# Side-chain replacements in a minibinder against a bacterial RidA family protein

The target is a bacterial RidA family protein.

Target sequence: MSSHELRKTVFSPSPWENKMGYSRGKRVGNQIFIAGCVASDGDGNVIGENAYEQTLFIIEKIEKYLKELGTELTDVVSTVTHLTDFEHFDDYCRAFNEKFGDIRPVNTTIAVKSMVKPEHYVEITTIAIDSK

Starting minibinder: DVEVSISDNPELDELYVVLKSKDPEKIFEVIEEIARKRFKNVKFYNSLKDGDFFVVGKDGVHGFSYIEKNEEGDPVLEIRIRRRRR

Backbone model:
């Protein structure tokens, strides 16, 4: 993606993107925004039995969307994580460190009351800056 | 049929597989079979809608990839499955 491209948008099979009217990811110049991702497939199935597995899947999906928008995981600068309970914190941290340990984006992690599906323990919202 | 290329790197404890087929469901069936032979106690998640394939197991085994079409429009899955230790 060149510096002349003003906007690019990506979508996923999630039915909520169409129903609510939001995008999975959006690029504006060298800034890339990925909507909050949970461990769900295109049919609404929950992926992963614990926060470690869910976080791995989430970050892999974020990387997929970043590549569709012309960048890569190493360009992630900011992450916001919502957990449903801090009992998930250690599992989440282990997966996060495996993927981001050498990238070191800024992070906020907080616990929230619930997500749409109670089986989702983790949601991650991501901002990347294309360094190219 | 499914065209398969397998590379096993014991130093990295890593399996690298490239699969090509006009039928994405067969790609998922074959990669699951290959991964199960190489890594014990793994679970698979896949989606024909997303084209995603995710494998995870005990002792830090995991891999993720997604089906993309090559220049000829054929579905291809290229995946690395590795045991990671921290």
């Amino acid at each position: 993606m060149s510096s002349h491209e003003l906007r690019k948008t990506v979508f996923s099979p999630s039915p909520w993107e169409n129903k609510m009217g939001y995008s999975r990811g959006k690029r504006v110049g060298n800034q890339i925004f990925i909507a909050g991702c949970v461990a769900s497939d295109g049919d609404g199935n929950v992926i992963g039995e614990n926060a470690y597995e869910q976080t791995l899947f989430i970050i892999e999906k974020i990387e997929k969307y970043l590549k569709e928008l012309g960048t890569e995981l190493t360009d992630v600068v900011s992450t916001v994580t919502h957990l449903t309970d801090f009992e998930h914190f250690d599992d989440y941290c282990r997966a996060f460190n495996e993927k981001f340990g050498d990238i070191r984006p800024v992070n906020t992690t907080i616990a929230v009351k619930s997500m749409v599906k109670p089986e989702h323990y983790v949601e991650i919202t991501t901002i990347a800056i294309d360094s190219k | 049929d499914v065209e398969v290329s397998i590379s096993d790197n014991p130093e990295l404890d890593e399996l690298y597989v490239v699969l090509k087929s006009k039928d994405p469901e067969k790609i998922f069936e074959v990669i699951e079979e290959i991964a199960r032979k190489r890594f014990k106690n793994v679970k698979f998640y896949n989606s024909l809608k997303d084209g995603d394939f995710f494998v995870v197991g005990k002792d830090g085994v995991h891999g993720f990839s997604y089906i993309e079409k090559n220049e000829e429009g054929d579905p291809v899955l290229e995946i690395r499955i590795r045991r990671r230790r921290r």

Nothing here has been assayed: the structures and all effects on binding are a model's predictions.

## 1. Mutant F64M

F64M scores far below the starting design. The binder's Phe64, on strand 5, lies against Phe57, Glu60 and Lys61 of a target helix. With methionine there, the model cannot place the binder reliably. A flexible chain is probably a poor substitute for a flat, rigid ring on this surface, and Phe64 stays.

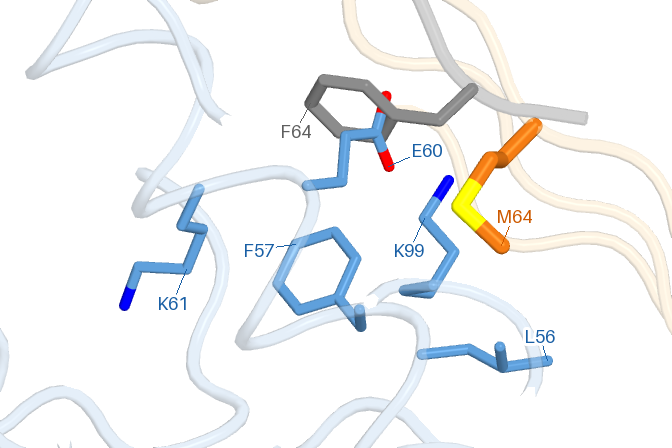
F64M near target Leu56, Phe57, Glu60, Lys61 and Lys99, with the old side chain gray, the new one orange and the target's residues blue. In every panel, a dashed line is a polar contact in that particular model; the discussion ignores those that don't recur across predictions.

## 2. Mutant Y66I

With Y66I, the design is much less likely to bind, by the model. Further along strand 5, Tyr66 rests against the target's Lys64, and the mutant has no dependable docked position. An aromatic face can shelter a lysine's long side chain, which the shorter, branched isoleucine may be unable to do. The replacement is dropped.

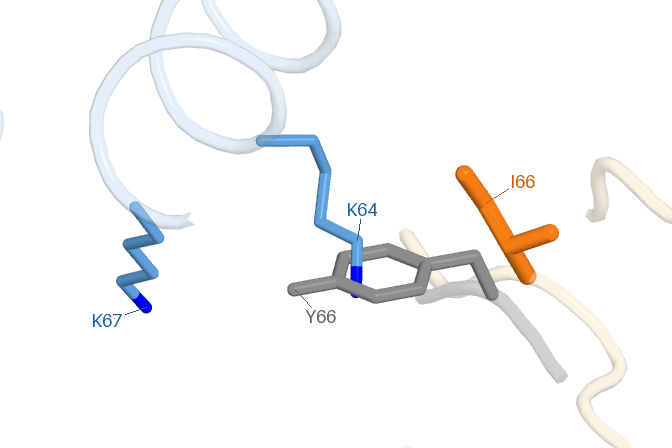
Y66I beside target Lys64 and Lys67.

## 3. Mutant F54L

Predicted binding is far weaker after F54L. Phe54, on binder strand 4, meets a hydrophobic patch made of the target's Ile47, Leu56 and Phe57. Leucine is also nonpolar, yet the model finds no convincing complex. The patch seems to need the breadth of the ring, so phenylalanine remains.

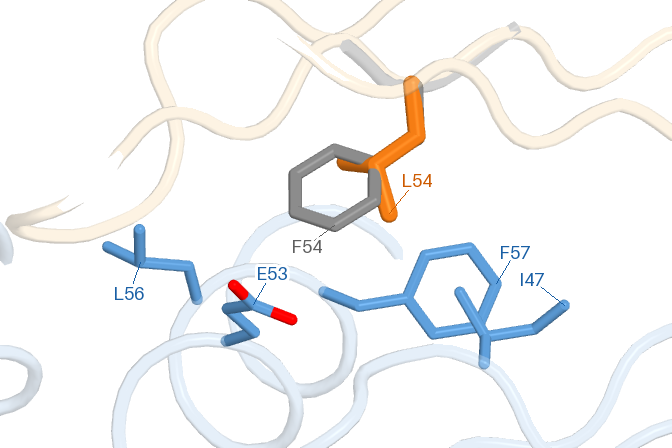
F54L, laid onto the earlier design's pose, with target Ile47, Glu53, Leu56 and Phe57.

## 4. Mutant Y45V

The modelled interface deteriorates sharply with Y45V. From strand 3, Tyr45 covers Ile47 and Gly48 in a target loop, where the glycine leaves room for a ring to approach the backbone. Valine is presumably too short to cover both. The binder's placement becomes uncertain, and Tyr45 is retained.

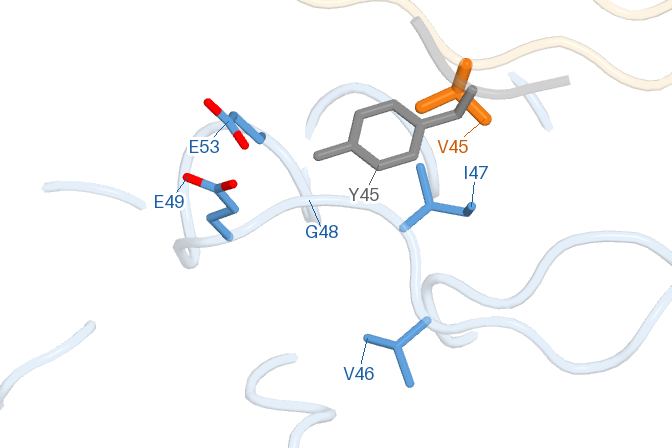
Y45V alongside target Val46, Ile47, Gly48, Glu49 and Glu53.

## 5. Mutant K49E

K49E scores below the best design so far, still the starting sequence. The binder's loop residue Lys49 touches the target's Pro13 and Gly42 and forms a salt bridge with its Asp43. Glutamate puts a negative charge near that aspartate, likely turning attraction into repulsion. Lysine is kept.

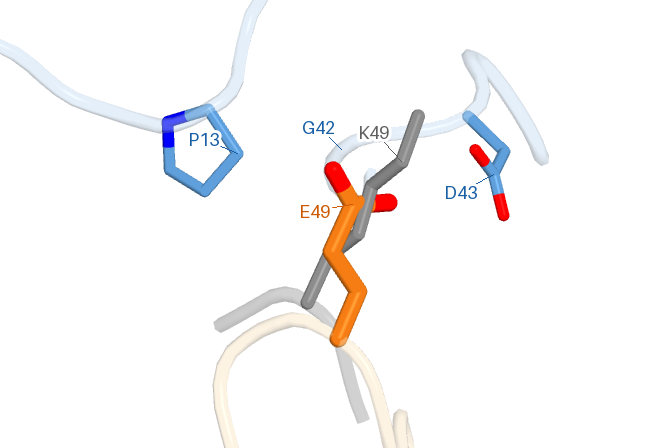
K49E near target Pro13, Gly42 and Asp43.

## 6. Mutant D50N

Replacement D50N weakens predicted binding. In the same binder loop, Asp50 hydrogen-bonds to the backbone of target Gly42, and its own backbone bonds to target Lys64. Asparagine only grazes these residues. Binder Asp52 and Phe64 also lose their respective salt bridge and contact with target Lys61, although Phe64 now reaches target Lys64. The lost polar links may explain the decline, and Asp50 stays.

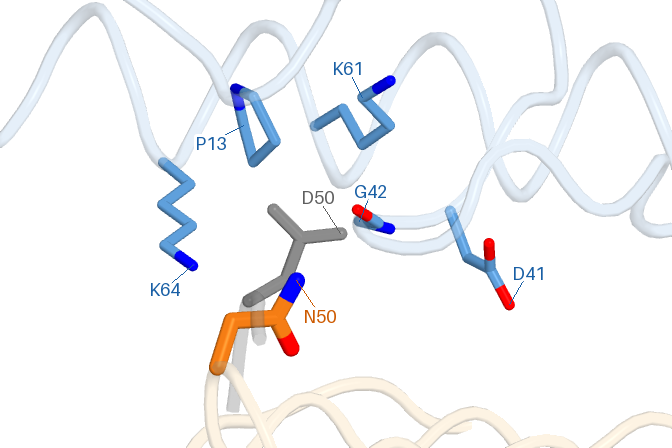
D50N with target Pro13, Asp41, Gly42, Lys61 and Lys64.

## 7. Mutant D52Y

The modelled interface improves with D52Y. On binder strand 4, Asp52 forms salt bridges with the target's Lys61 and Lys64. Tyrosine instead lies against target Asp41, Ile47 and Phe57 and hydrogen-bonds to Asp41. Binder Ser47 gains a hydrogen bond to target Asp43, while Lys49 loses its salt bridge there and Phe64 leaves target Lys61.

Extending the hydrophobic contact while satisfying a polar group appears to be worth more than the salt bridges given up. This mutant becomes the best design so far.

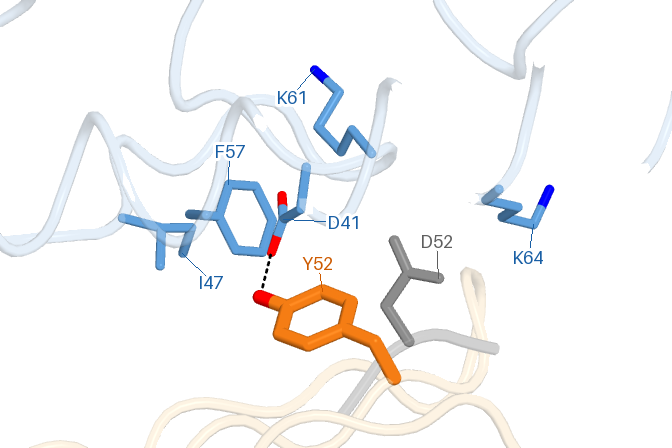
D52Y among target Asp41, Ile47, Phe57, Lys61 and Lys64.

## 8. Mutant Y66W

Adding Y66W makes the design more likely to bind, by the model. Where binder Tyr66 touches only Lys64 on the target, tryptophan spans both Lys61 and Lys64. The wider aromatic face plausibly covers more of their hydrocarbon stems, outweighing a hydrogen bond lost between binder Lys49 and the backbone of target Gly42. Y66W is carried forward with D52Y.

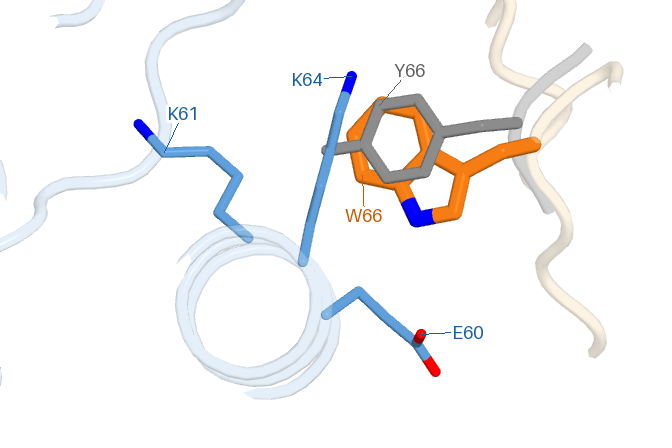
Y66W beside target Glu60, Lys61 and Lys64.

## 9. Mutant K43R

K43R scores above the best design so far. At this strand 3 position, both lysine and arginine lie along the target's Glu49 and form salt bridges with Glu49 and Glu53. The differences are elsewhere: binder Tyr45 trades a hydrogen bond to target Glu53 for one to the Gly48 backbone, binder His62 reaches the target's Tyr52, and binder Lys49 loses its close fit against target Asp43.

Arginine's broad guanidinium group may hold the two carboxylates better, though the contacts alone do not establish this. K43R joins the other two replacements.

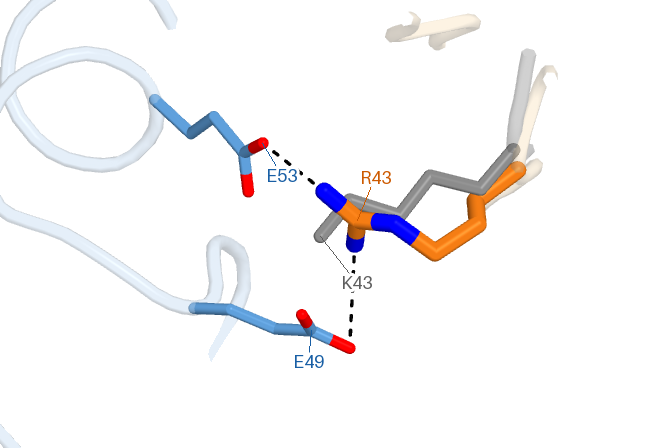
K43R facing target Glu49 and Glu53.

## 10. Mutant D50Q

Predicted binding is essentially unchanged by D50Q. Binder Asp50 now bonds to the backbone of target Gly42 but sits against the like-charged Asp41. Glutamine removes that charge conflict, touches target Pro13, Asp41 and Asp43, and hydrogen-bonds to Asp43 instead of Gly42. The gains and losses seem to cancel, and the replacement is not adopted.

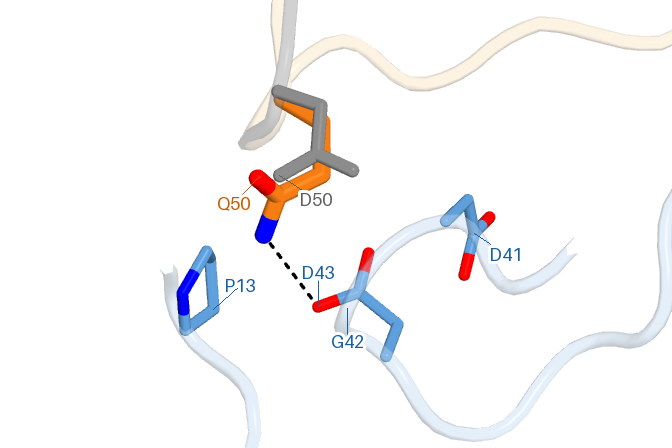
D50Q near target Pro13, Asp41, Gly42 and Asp43.

## 11. Mutant R43V

With R43V, the design falls far below the best design so far. Binder Arg43 bridges the target's Glu49 and Glu53, whereas the short, uncharged valine makes no lasting contact with the target. Binder His62 also leaves target Tyr52, and a new contact between the binder's own Tyr52 and target Ile47 does not compensate. The acidic pair evidently favors a long cation, so Arg43 stays.

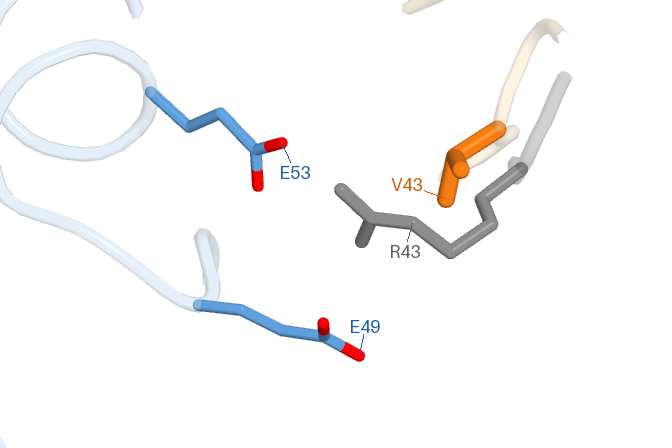
R43V opposite target Glu49 and Glu53.

## 12. Mutant F64R

F64R leaves the design far less likely to bind, by the model. Binder Phe64 rests on the target's Phe57 and Glu60. Arginine could in principle pair with the glutamate, but no trustworthy complex emerges. As with methionine, losing the ring beside Phe57 is the likely cost, and the replacement is discarded.

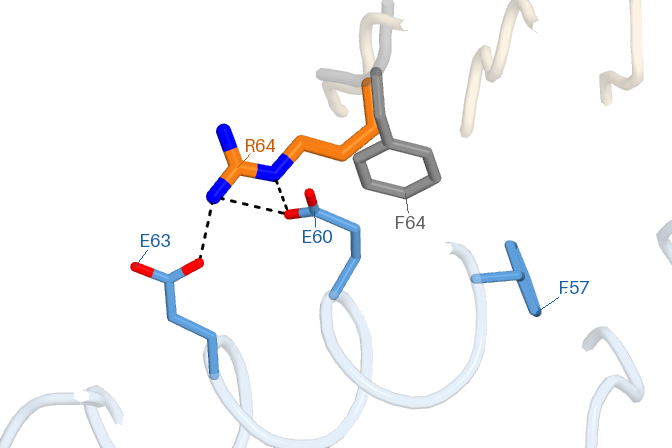
F64R near target Phe57, Glu60 and Glu63.

## 13. Mutant Y45V

Made on the best design so far, Y45V again scores far below its parent. Binder Tyr45 now both covers target Ile47 and Gly48 and hydrogen-bonds to the Gly48 backbone. Valine keeps only the Ile47 contact, and binder His62 slips away from target Tyr52. The three accepted replacements apparently cannot make up for the ring's reach and hydroxyl, so Tyr45 remains.

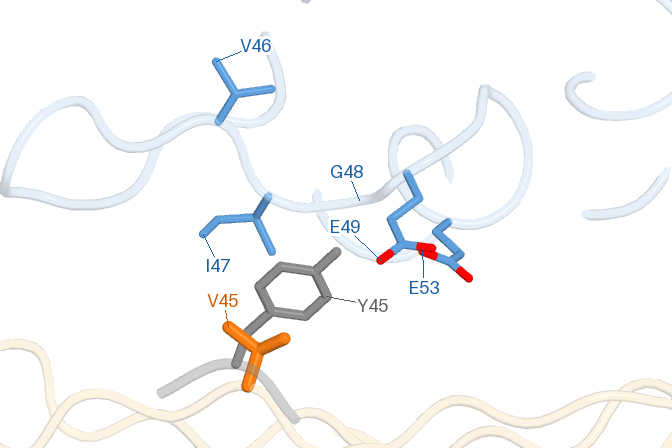
Y45V with target Val46, Ile47, Gly48, Glu49 and Glu53.

## 14. Mutant Y52E

The modelled interface deteriorates greatly under Y52E. The binder's Tyr52 touches target Asp41 and Phe57 and hydrogen-bonds to Asp41. Glutamate turns instead to target Lys61 and Lys64, forming salt bridges as the original aspartate did. Among other shifts, binder Trp66 loses target Lys61 while Phe64 regains it.

Both acids thus fare worse than tyrosine, suggesting that pairing with these exposed lysines, which water competes for, is worth less than the ring's contacts. Tyrosine is kept.

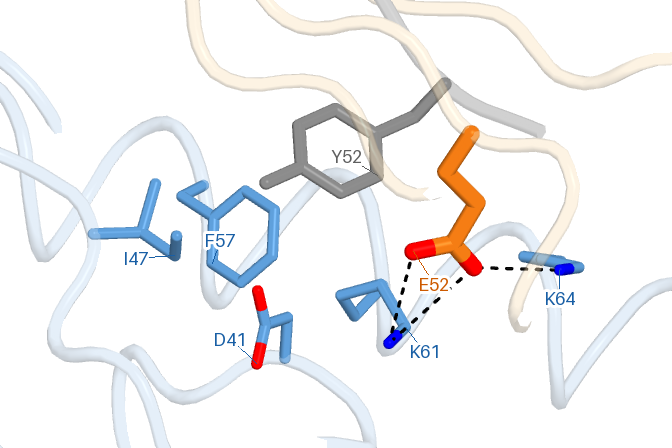
Y52E among target Asp41, Ile47, Phe57, Lys61 and Lys64.

## 15. Mutant F64Y

Predicted binding becomes much weaker with F64Y. Tyrosine touches target Phe57 and Glu60 just as phenylalanine does, so its own contacts do not explain the drop. Elsewhere, binder His62 loses target Tyr52 and binder Trp66 loses target Lys61. The added hydroxyl may nudge strand 5 out of position. Phe64 is retained.

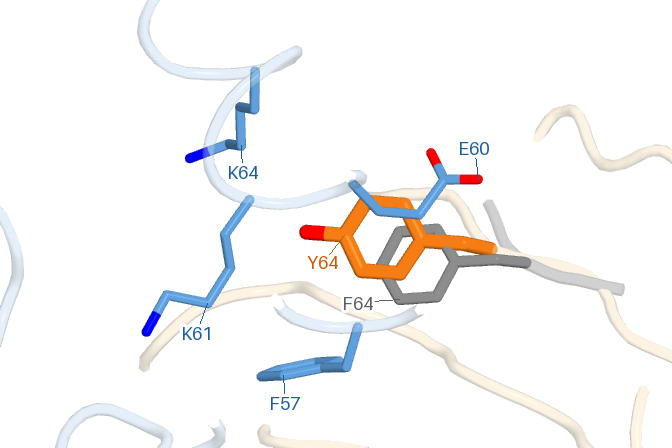
F64Y beside target Phe57, Glu60, Lys61 and Lys64.

## 16. Mutant F64W

F64W also scores far below the best design so far. Tryptophan still meets target Phe57 and Glu60, but binder His62 and Trp66 lose the same contacts as in F64Y, and binder Asp50 shifts from target Asp41 to Pro13. With two flexible and two larger aromatic side chains all faring poorly, the site appears to select phenylalanine's particular size and shape. It stays in place.

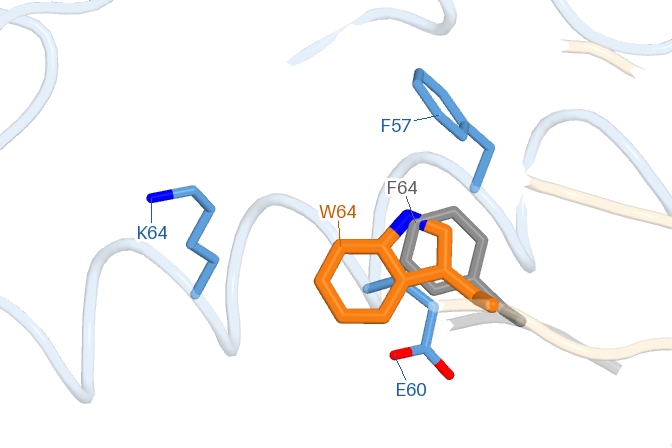
F64W against target Phe57, Glu60 and Lys64.

## 17. Mutant H62V

After H62V, the design is about as likely to bind as before, by the model. On strand 5, His62 touches the target's Tyr52 and Leu56 and hydrogen-bonds to its Glu98. Valine keeps both nonpolar contacts without the bond, which suggests that the bond is dispensable. Binder Phe54 loses target Leu56, while Lys49 regains its bond to the backbone of target Gly42. With no net gain, histidine remains.

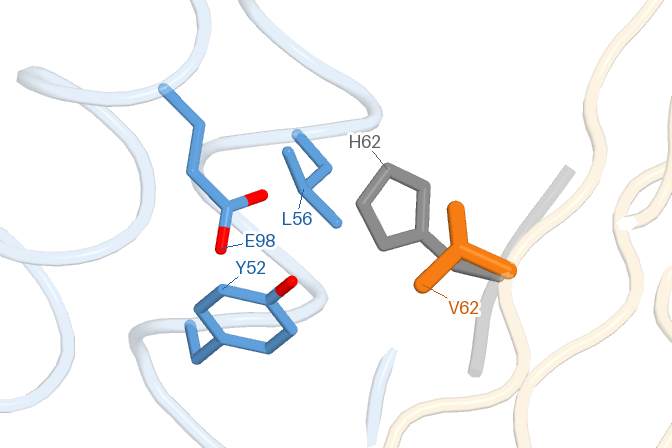
H62V near target Tyr52, Leu56 and Glu98.

## 18. Mutant F54Q

A steep fall in predicted binding follows F54Q. Binder Phe54 fills the patch of target Ile47, Leu56 and Phe57, whereas glutamine only brushes Ile47, Glu53 and Phe57. Binder Tyr45 switches its hydrogen bond from target Gly48 back to Glu53, and His62 loses target Tyr52 and Glu98. Together with F54L, this suggests that the large nonpolar ring also helps seat its neighbors. Phe54 is kept.

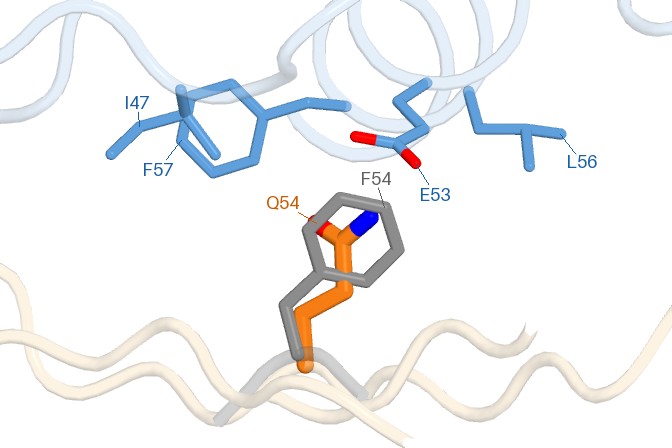
F54Q with target Ile47, Glu53, Leu56 and Phe57.

## 19. Mutant D50Y

D50Y scores about level with the best design so far. Tyrosine spreads over target Pro13, Asp41, Gly42 and Asp43, removes the charge conflict with Asp41, and exchanges aspartate's bond to the Gly42 backbone for one to Asp43. As with glutamine, wider contact brings no advantage, perhaps because one hydrogen bond simply replaces another. Asp50 stays.

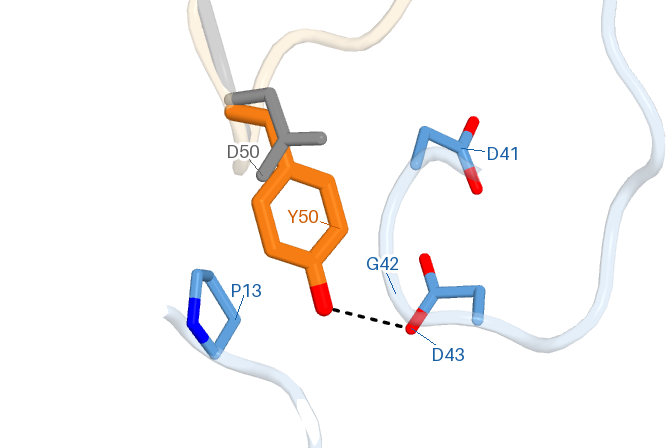
D50Y near target Pro13, Asp41, Gly42 and Asp43.

## What the target wants from a binder

The best design overall carries K43R, D52Y and Y66W, and its predicted binding is far stronger than that of the starting design.

Final sequence: DVEVSISDNPELDELYVVLKSKDPEKIFEVIEEIARKRFKNVRFYNSLKDGYFFVVGKDGVHGFSWIEKNEEGDPVLEIRIRRRRR

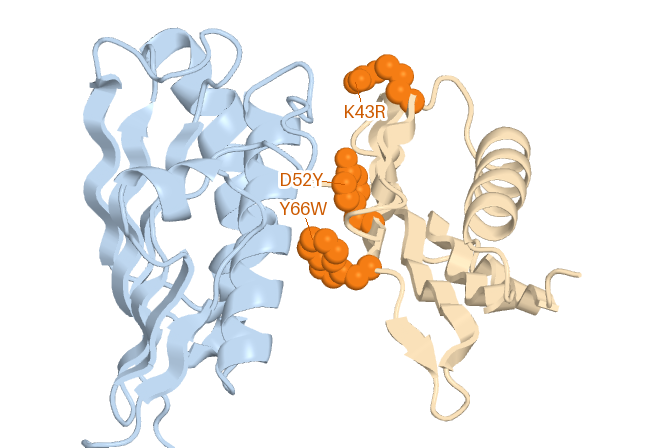
The whole final complex, with the target pale blue, the binder pale orange and the side chains that differ from the start as orange spheres.

The predictions favor a sheet of aromatic side chains, each matched to its site. Binder positions 54 and 64 do best with phenylalanine, around the target's Phe57 and its neighbors. Tyrosine suits binder positions 45 and 52, where it combines nonpolar contact with a hydrogen bond to the target's Gly48 backbone and Asp41, respectively. At binder position 66, tryptophan is favored across target Lys61 and Lys64.

Positive charge is preferred opposite the target's acids: arginine at binder position 43 for Glu49 and Glu53, and lysine at position 49 for Asp43. Other binder positions are more permissive. Position 62 accepts valine, and position 50 accepts glutamine or tyrosine, although asparagine scores lower in the starting design.

The model disfavors smaller, non-aromatic side chains at binder positions 45, 54 and 66, valine at 43, and acids at 49 or 52. Extra bulk is no general remedy, since at position 64 even one added hydroxyl sharply weakens predicted binding.